# Reshaping a minibinder against a Streptomyces AbiEi family antitoxin

A helical phenylalanine sat at the centre of this site, with a leucine and a valine to one side, a loop threonine to the other, and arginines around the rim. The target was a type IV toxin-antitoxin system AbiEi family antitoxin domain-containing protein from Streptomyces. Every structure and binding outcome here was predicted by a model rather than measured.

Target sequence: MARVLTILWAEPERLWRSREIAVLLGDVTLVATFRQLARWTERGKIERVRTGRYAAIAQIPNPLRDQRKR

Starting 80-residue minibinder: SPNSPAGKALAAKLQAQLDVLLFQFEDLVEEYEENGAIGDIKKELQRLLKAMEKIFAKNKDLARDFKGDVKDWKKLIKKA

Predicted complex (target, then binder):
């Protein structure tokens, strides 16, 4: 399960396709890959940028901008 | 009961069916993104989505996990 996070964080700027992640996992069905990505997205650990595309970078918000409003 | 042997067998069957459809759908999405709006590909994407939605109607755990993807898939198909 955490292997998805490891893959995305190895290239945090990269926009990953779900199928690419399934290939790298190697032992997980495409359905199971989509389910893991959905669960990590719900937990705020990765971002679904658009249809079938995921990235780690959006998990690093710009806190300096947001902190000034407090 | 979804945790009985029969319920687990049904869930496994639906996931296997979904895996076939999802693989075909993702192949067509990739082709669509590379080649643009091709009318036959749009109709095939619609057909596959309807087939996947029939599976989601039978398994609410799958429906919940794919809710975001289905929303995005419908937007993609609509723009085509």
């Amino acid at each position: 399960m955490a292997r998805v996070l490891t893959i995305l964080w190895a290239e945090p700027e990269r926009l990953w396709r779900s199928r690419e992640i399934a290939v790298l996992l190697g032992d997980v069905t495409l359905v199971a890959t989509f389910r893991q990505l959905a669960r990590w997205t719900e937990r705020g650990k990765i971002e679904r940028v658009r249809t079938g595309r995921y990235a780690a970078i959006a998990q690093i918000p710009n806190p300096l901008r947001d902190q000034r409003k407090r | 009961s979804p945790n009985s042997p029969a319920g687990k067998a049904l869930a496994a069957k639906l996931q296997a069916q979904l895996d076939v459809l999802l693989f075909q759908f993702e192949d067509l999405v990739e082709e669509y993104e590379e080649n643009g709006a091709i009318g036959d590909i749009k109709k095939e994407l619609q057909r596959l989505l309807k087939a996947m939605e029939k599976i989601f109607a039978k398994n609410k755990d799958l429906a919940r996990d794919f809710k975001g993807d289905v929303k995005d898939w419908k937007k993609l198909i609509k723009k085509a």

The binder approached with its first and third helices, gathering Leu22, Glu26, Phe66, Asp69 and Trp73 around target Phe34. This sequence served as the initial working design.

## Glu26Trp/Asp65Glu

Glu26Trp/Asp65Glu was expected to be a far weaker binder than the working design. Binder Glu26 had rested against target Phe34, while Asp65 formed salt bridges with target Arg35 and Arg39. The variant could not be placed reliably. A bulky indole may have crowded the centre, but the two replacements could not be judged separately.

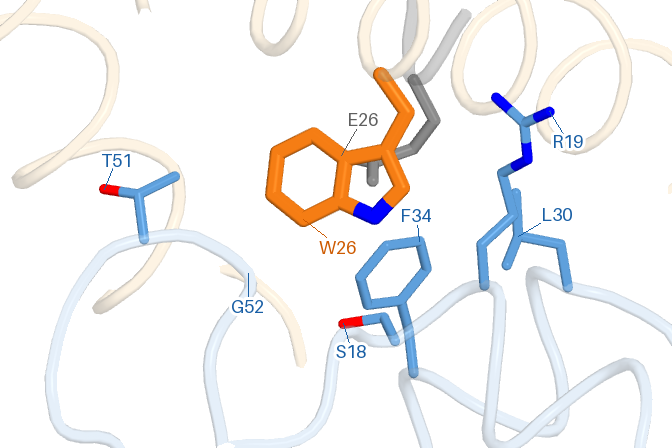
Glu26Trp near target Leu30, Phe34 and Thr51, with the old side chain gray, the new one orange and target residues blue. Only one of the repeated predictions is pictured each time, with dashes for its possible hydrogen bonds; only those that persist from model to model count as bonds in the text.

## Leu18Tyr/Asp72Glu

With Leu18Tyr/Asp72Glu, the expectation was a much weaker binder. Binder Leu18 had lain against target Val31, whereas Asp72 only grazed target Arg48 and Thr51. No dependable complex emerged, and the leucine's closer involvement made its loss the likelier cause.

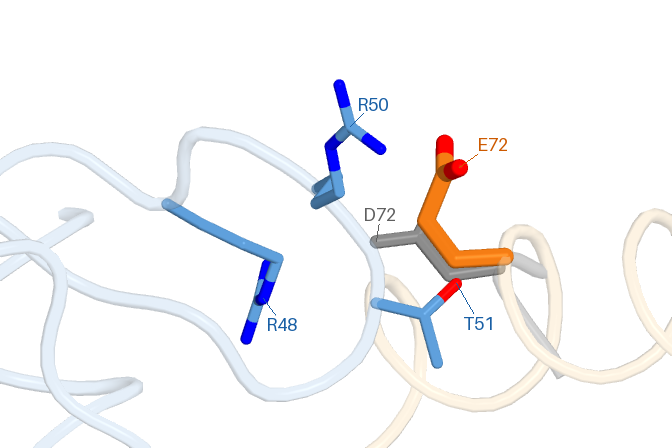
Asp72Glu, overlaid on the earlier design's pose, near target Arg48, Arg50 and Thr51.

## Asp19Gln

Asp19Gln was expected to bind about as well as the working design, and was not carried forward. Like the aspartate, glutamine hydrogen-bonded to the backbone of target Leu30 and Val31, and it added packing against Leu30. This suggested that the position needed hydrogen bonding more than a negative charge.

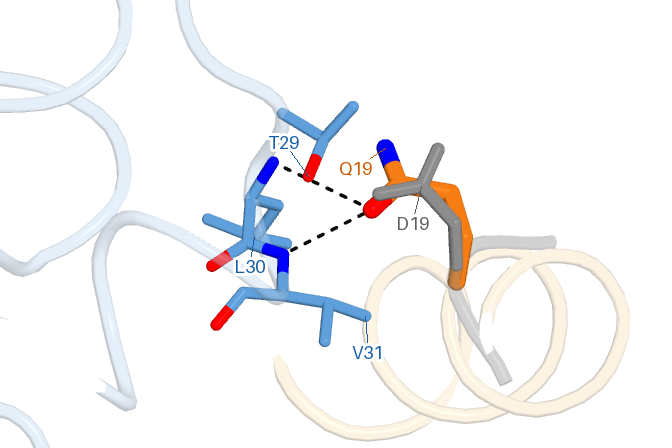
Asp19Gln beside target Thr29, Leu30 and Val31.

## Leu18Glu

On its own, Leu18Glu was expected to make a far weaker binder. The leucine had covered target Val31, and the variant found no convincing placement. Putting a carboxylate against that nonpolar side chain probably sacrificed hydrophobic contact and added the cost of stripping water from a charge.

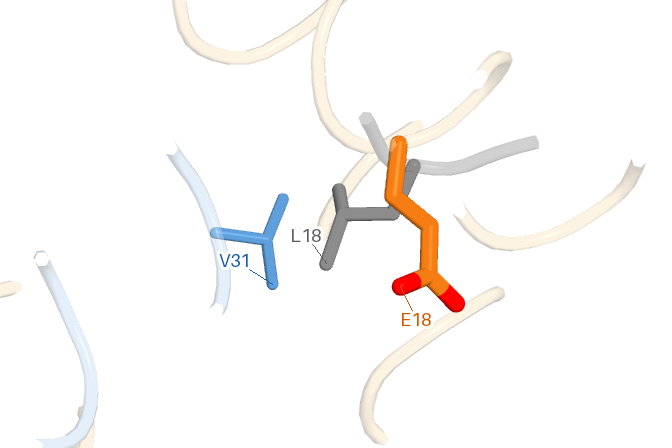
Leu18Glu next to target Val31.

## Asp19Arg

A much weaker binder was predicted for Asp19Arg. No reliable arrangement replaced the aspartate's hydrogen bonds to the backbone of target Leu30 and Val31. Aspartate and glutamine can both accept hydrogen bonds from backbone amides, whereas arginine's side chain is a donor and presumably could not stand in.

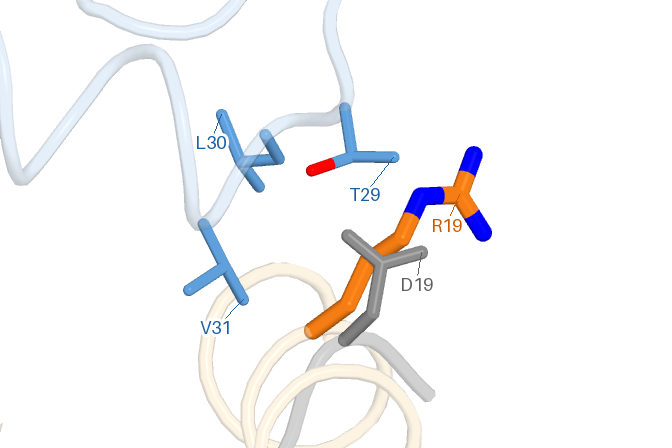
Asp19Arg alongside target Thr29, Leu30 and Val31.

## Asp65Trp/Asp72Tyr

The Asp65Trp/Asp72Tyr variant was expected to be a far weaker binder. It removed the binder's acid paired with target Arg35 and Arg39, and another near target Arg48, leaving the docking uncertain. Two large neutral rings may have suited this positive rim poorly.

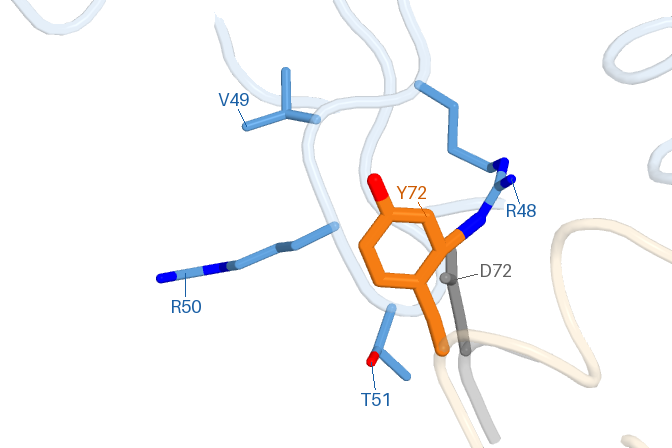
Asp72Tyr near target Arg48, Arg50 and Thr51.

## Asp69Tyr

Asp69Tyr left the expected binding strength essentially unchanged and was not kept. The salt bridge to target Arg48 disappeared, but tyrosine packed against target Phe34, Ala38 and Arg48. It also hydrogen-bonded to the backbone of the first two and preserved the bond to target Tyr54. The new contacts apparently repaid the lost charge pair.

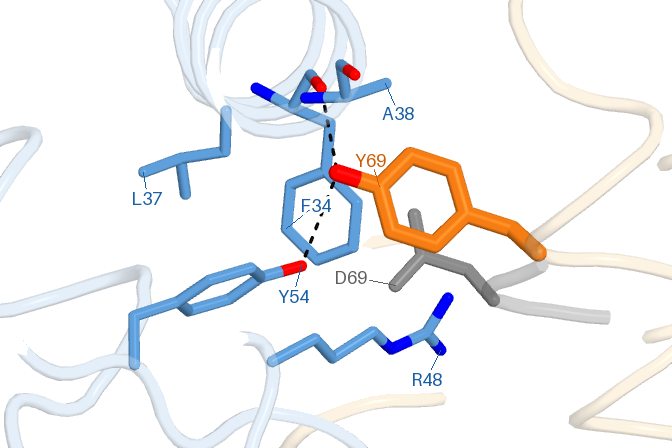
Asp69Tyr among target Phe34, Ala38, Arg48 and Tyr54.

## Asp19Tyr/Asp72Gln

Together, Asp19Tyr/Asp72Gln gave what was expected to be a much weaker binder. Binder Asp19 had held the target backbone at Leu30 and Val31, while Asp72 was peripheral. Tyrosine may have been too bulky for that backbone contact, though there was no trustworthy complex to confirm it.

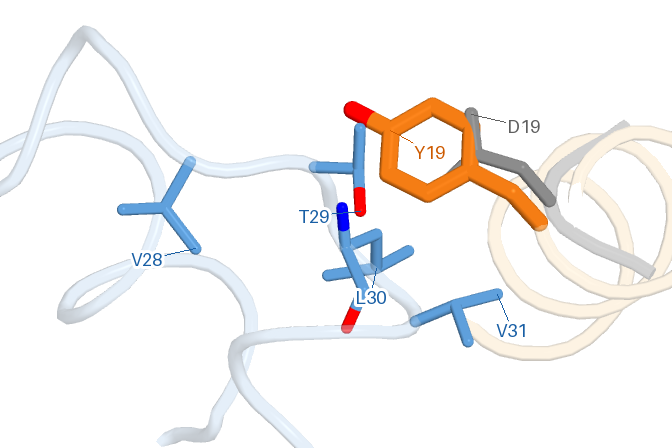
Asp19Tyr, superimposed on the earlier design's pose, beside target Thr29, Leu30 and Val31.

## Glu33Asp/Phe66Lys

Glu33Asp/Phe66Lys was predicted to be a far weaker binder. Binder Glu33 had paired with target Arg53, and Phe66 had nestled among target Val31, Phe34 and Arg35. The variant's placement was unresolved. Lysine would bring positive charge into a nonpolar patch beside an arginine, although the shortened acid could also have contributed.

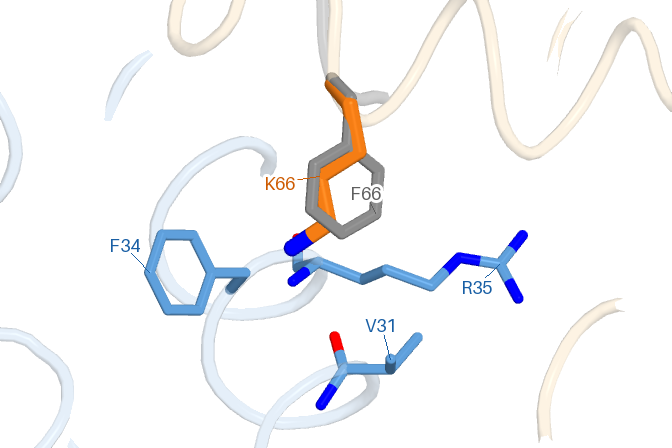
Phe66Lys, overlaid on the earlier design's pose, near target Val31, Phe34 and Arg35.

## Phe66Ile

Phe66Ile alone was expected to yield a much weaker binder. No credible complex was obtained, even though the side chain stayed hydrophobic. The shorter, branched isoleucine probably could not span target Val31, Phe34 and Arg35 as the flat ring had.

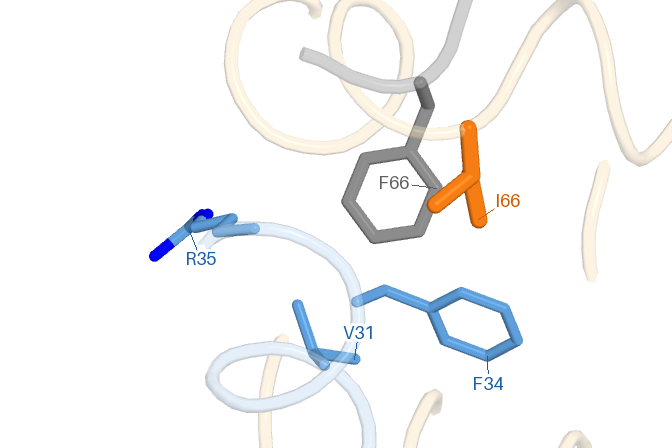
Phe66Ile facing target Val31, Phe34 and Arg35.

## Asp69Thr/Asp72Ser

For Asp69Thr/Asp72Ser, a far weaker binder was expected. Binder Thr69 still touched target Phe34, but exchanged the salt bridge to target Arg48 for a hydrogen bond and lost the link to target Tyr54. Binder Ser72 gained a backbone hydrogen bond to target Thr51. Since neutral tyrosine had been tolerated at 69, the likely trouble was removing both acids without adding comparable packing.

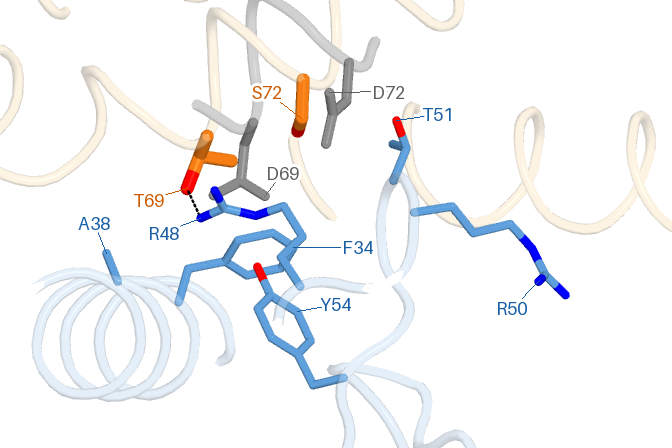
Asp69Thr/Asp72Ser with target Phe34, Arg48, Thr51 and Tyr54.

## Phe23Gln

Phe23Gln was expected to be a stronger binder and became the working design. The ring had leaned on target Arg19 and Leu30, whereas glutamine made a backbone hydrogen bond to that arginine. Binder Glu30 also gained a salt bridge to it, while Asp69 lost its bond to target Tyr54. A polar neighbour may have let the arginine engage the binder's acids more fully.

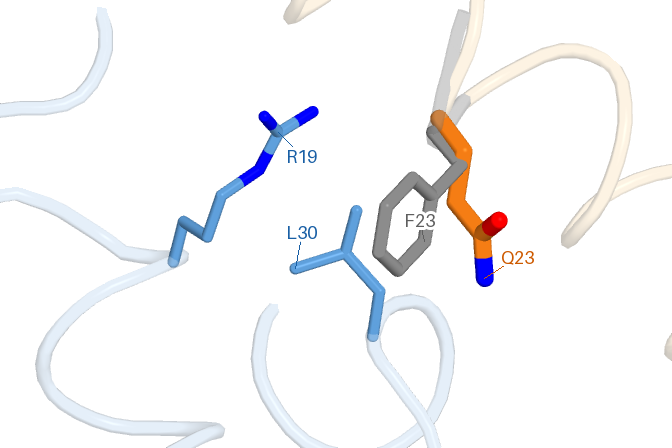
Phe23Gln beside target Arg19 and Leu30.

## Glu26Val/Trp73Asn

Against this new working design, Glu26Val/Trp73Asn was expected to be a far weaker binder. Valine maintained the contact with target Phe34, but asparagine gave up the tryptophan's contact with that ring, instead touching and hydrogen-bonding to target Thr51. Uncovering the central phenylalanine was a plausible cause, though neither replacement was tested alone.

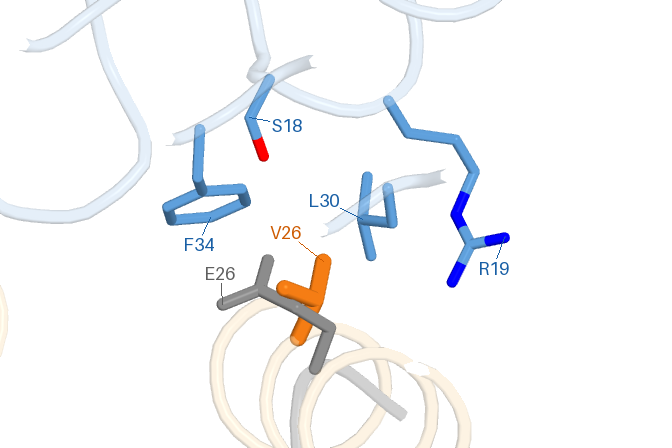
Glu26Val near target Arg19, Leu30 and Phe34.

## Asp19Arg/Asp61Tyr

A weaker binder was expected from Asp19Arg/Asp61Tyr. The binder's new arginine lay against target Thr29 and Val31 but lacked the aspartate's backbone hydrogen bonds, and binder Gln23 lost its bond to target Arg19. Binder position 61 only brushed target Arg35 before and after, which pointed to position 19 as the problem.

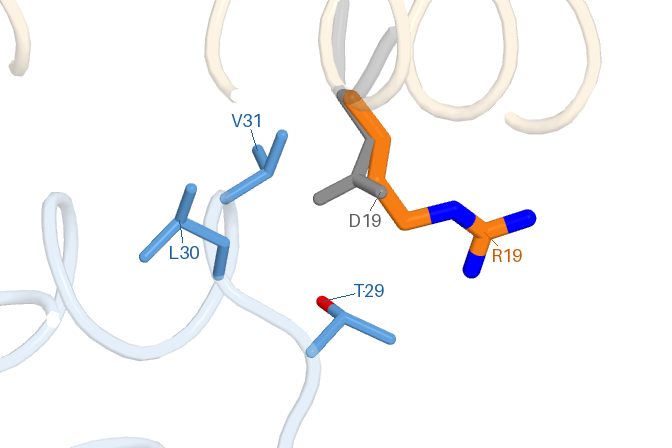
Asp19Arg next to target Thr29, Leu30 and Val31.

## Glu26Met/Trp73Phe

Glu26Met/Trp73Phe was predicted to be a stronger binder, and both replacements joined Gln23 in the working design. Each new side chain kept contact with target Phe34 and also reached target Thr51. Binder Asp72 settled against target Arg48, while Glu30 lost its salt bridge to target Arg17. Swapping an acid for flexible, nonpolar methionine while retaining an aromatic neighbour probably suited the hydrophobic centre, but the credit belonged to the pair.

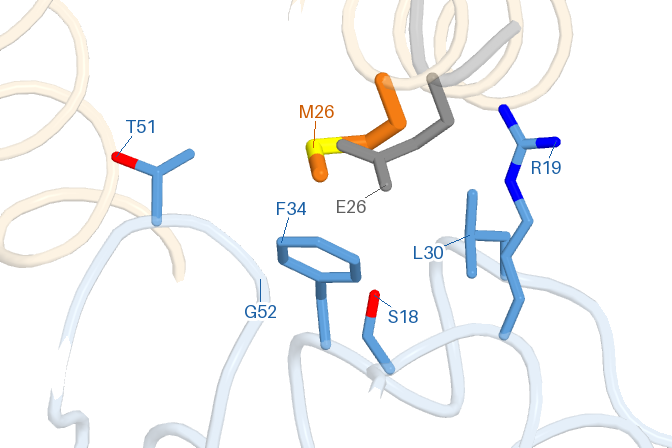
Glu26Met among target Leu30, Phe34 and Thr51.

## Asp19Glu/Glu30Asp

With Asp19Glu/Glu30Asp, the design was expected to be a stronger binder, and both were carried forward. Binder Glu19 preserved the backbone hydrogen bonds and extended its packing from target Val31 to Thr29 and Leu30. Binder Asp30 held target Arg19 and added a salt bridge to target Arg53, while Gln23 gained a hydrogen bond to target Arg19. With charge unchanged, the benefit presumably came from better-matched reach at one or both positions.

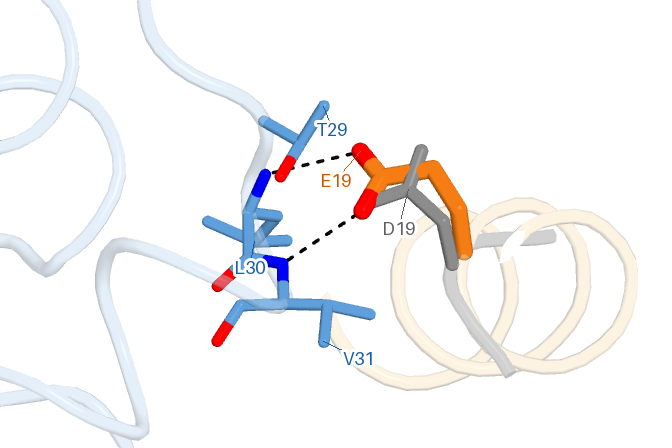
Asp19Glu alongside target Thr29, Leu30 and Val31.

## Glu19Thr/Leu22Ala

Glu19Thr/Leu22Ala was expected to be a much weaker binder and was set aside. Binder Glu19 had gripped the target backbone, and Leu22 had bridged target Leu30, Val31 and Phe34. The variant had no well-defined bound position, perhaps because threonine fell short and alanine left a cavity.

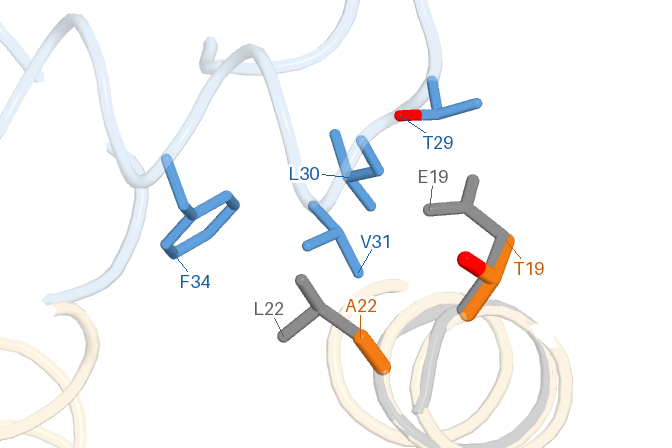
Glu19Thr/Leu22Ala, laid onto the earlier design's pose, with target Thr29, Leu30, Val31 and Phe34.

## Asp19Glu/Phe23Gln/Glu26Met/Glu30Asp/Trp73Phe

The best design carried these five replacements. It was expected to be a far stronger binder than the start, with a confidently modelled interface.

Final sequence: SPNSPAGKALAAKLQAQLEVLLQQFMDLVDEYEENGAIGDIKKELQRLLKAMEKIFAKNKDLARDFKGDVKDFKKLIKKA

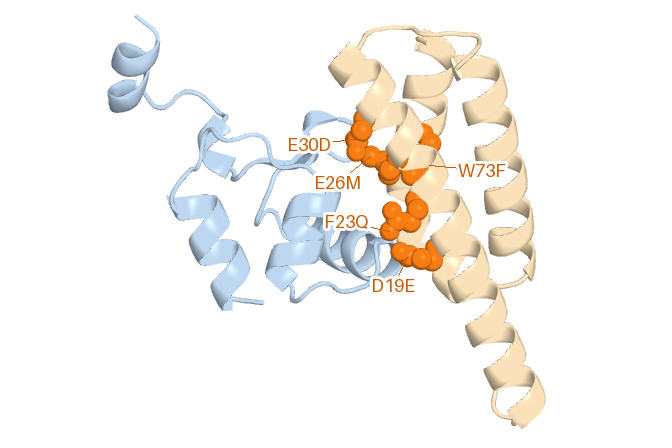
The final complex, with the target pale blue, the binder pale orange and side chains that differ from the start as orange spheres.

The predictions favored a hydrophobic centre over target Leu30, Val31, Phe34 and Thr51, supplied by binder leucines at 18 and 22, methionine at 26 and phenylalanines at 66 and 73. Beside it, they preferred an acid or amide at binder position 19 to meet the target backbone, and glutamine over phenylalanine at 23.

Around the rim, the favored design matched acids to arginines. Binder Asp27 and Asp30 met target Arg19, Asp30 and Glu33 met target Arg53, Asp65 met target Arg35, and Asp69 and Asp72 met target Arg48, although tyrosine could serve at 69. The predictions argued against glutamate at binder position 18, arginine at 19 and loss of the ring at 66. Less certainly, because the evidence came from paired replacements, they also discouraged shrinking Leu22, tryptophan at 26, a small polar residue at 73 and removing two rim acids at once.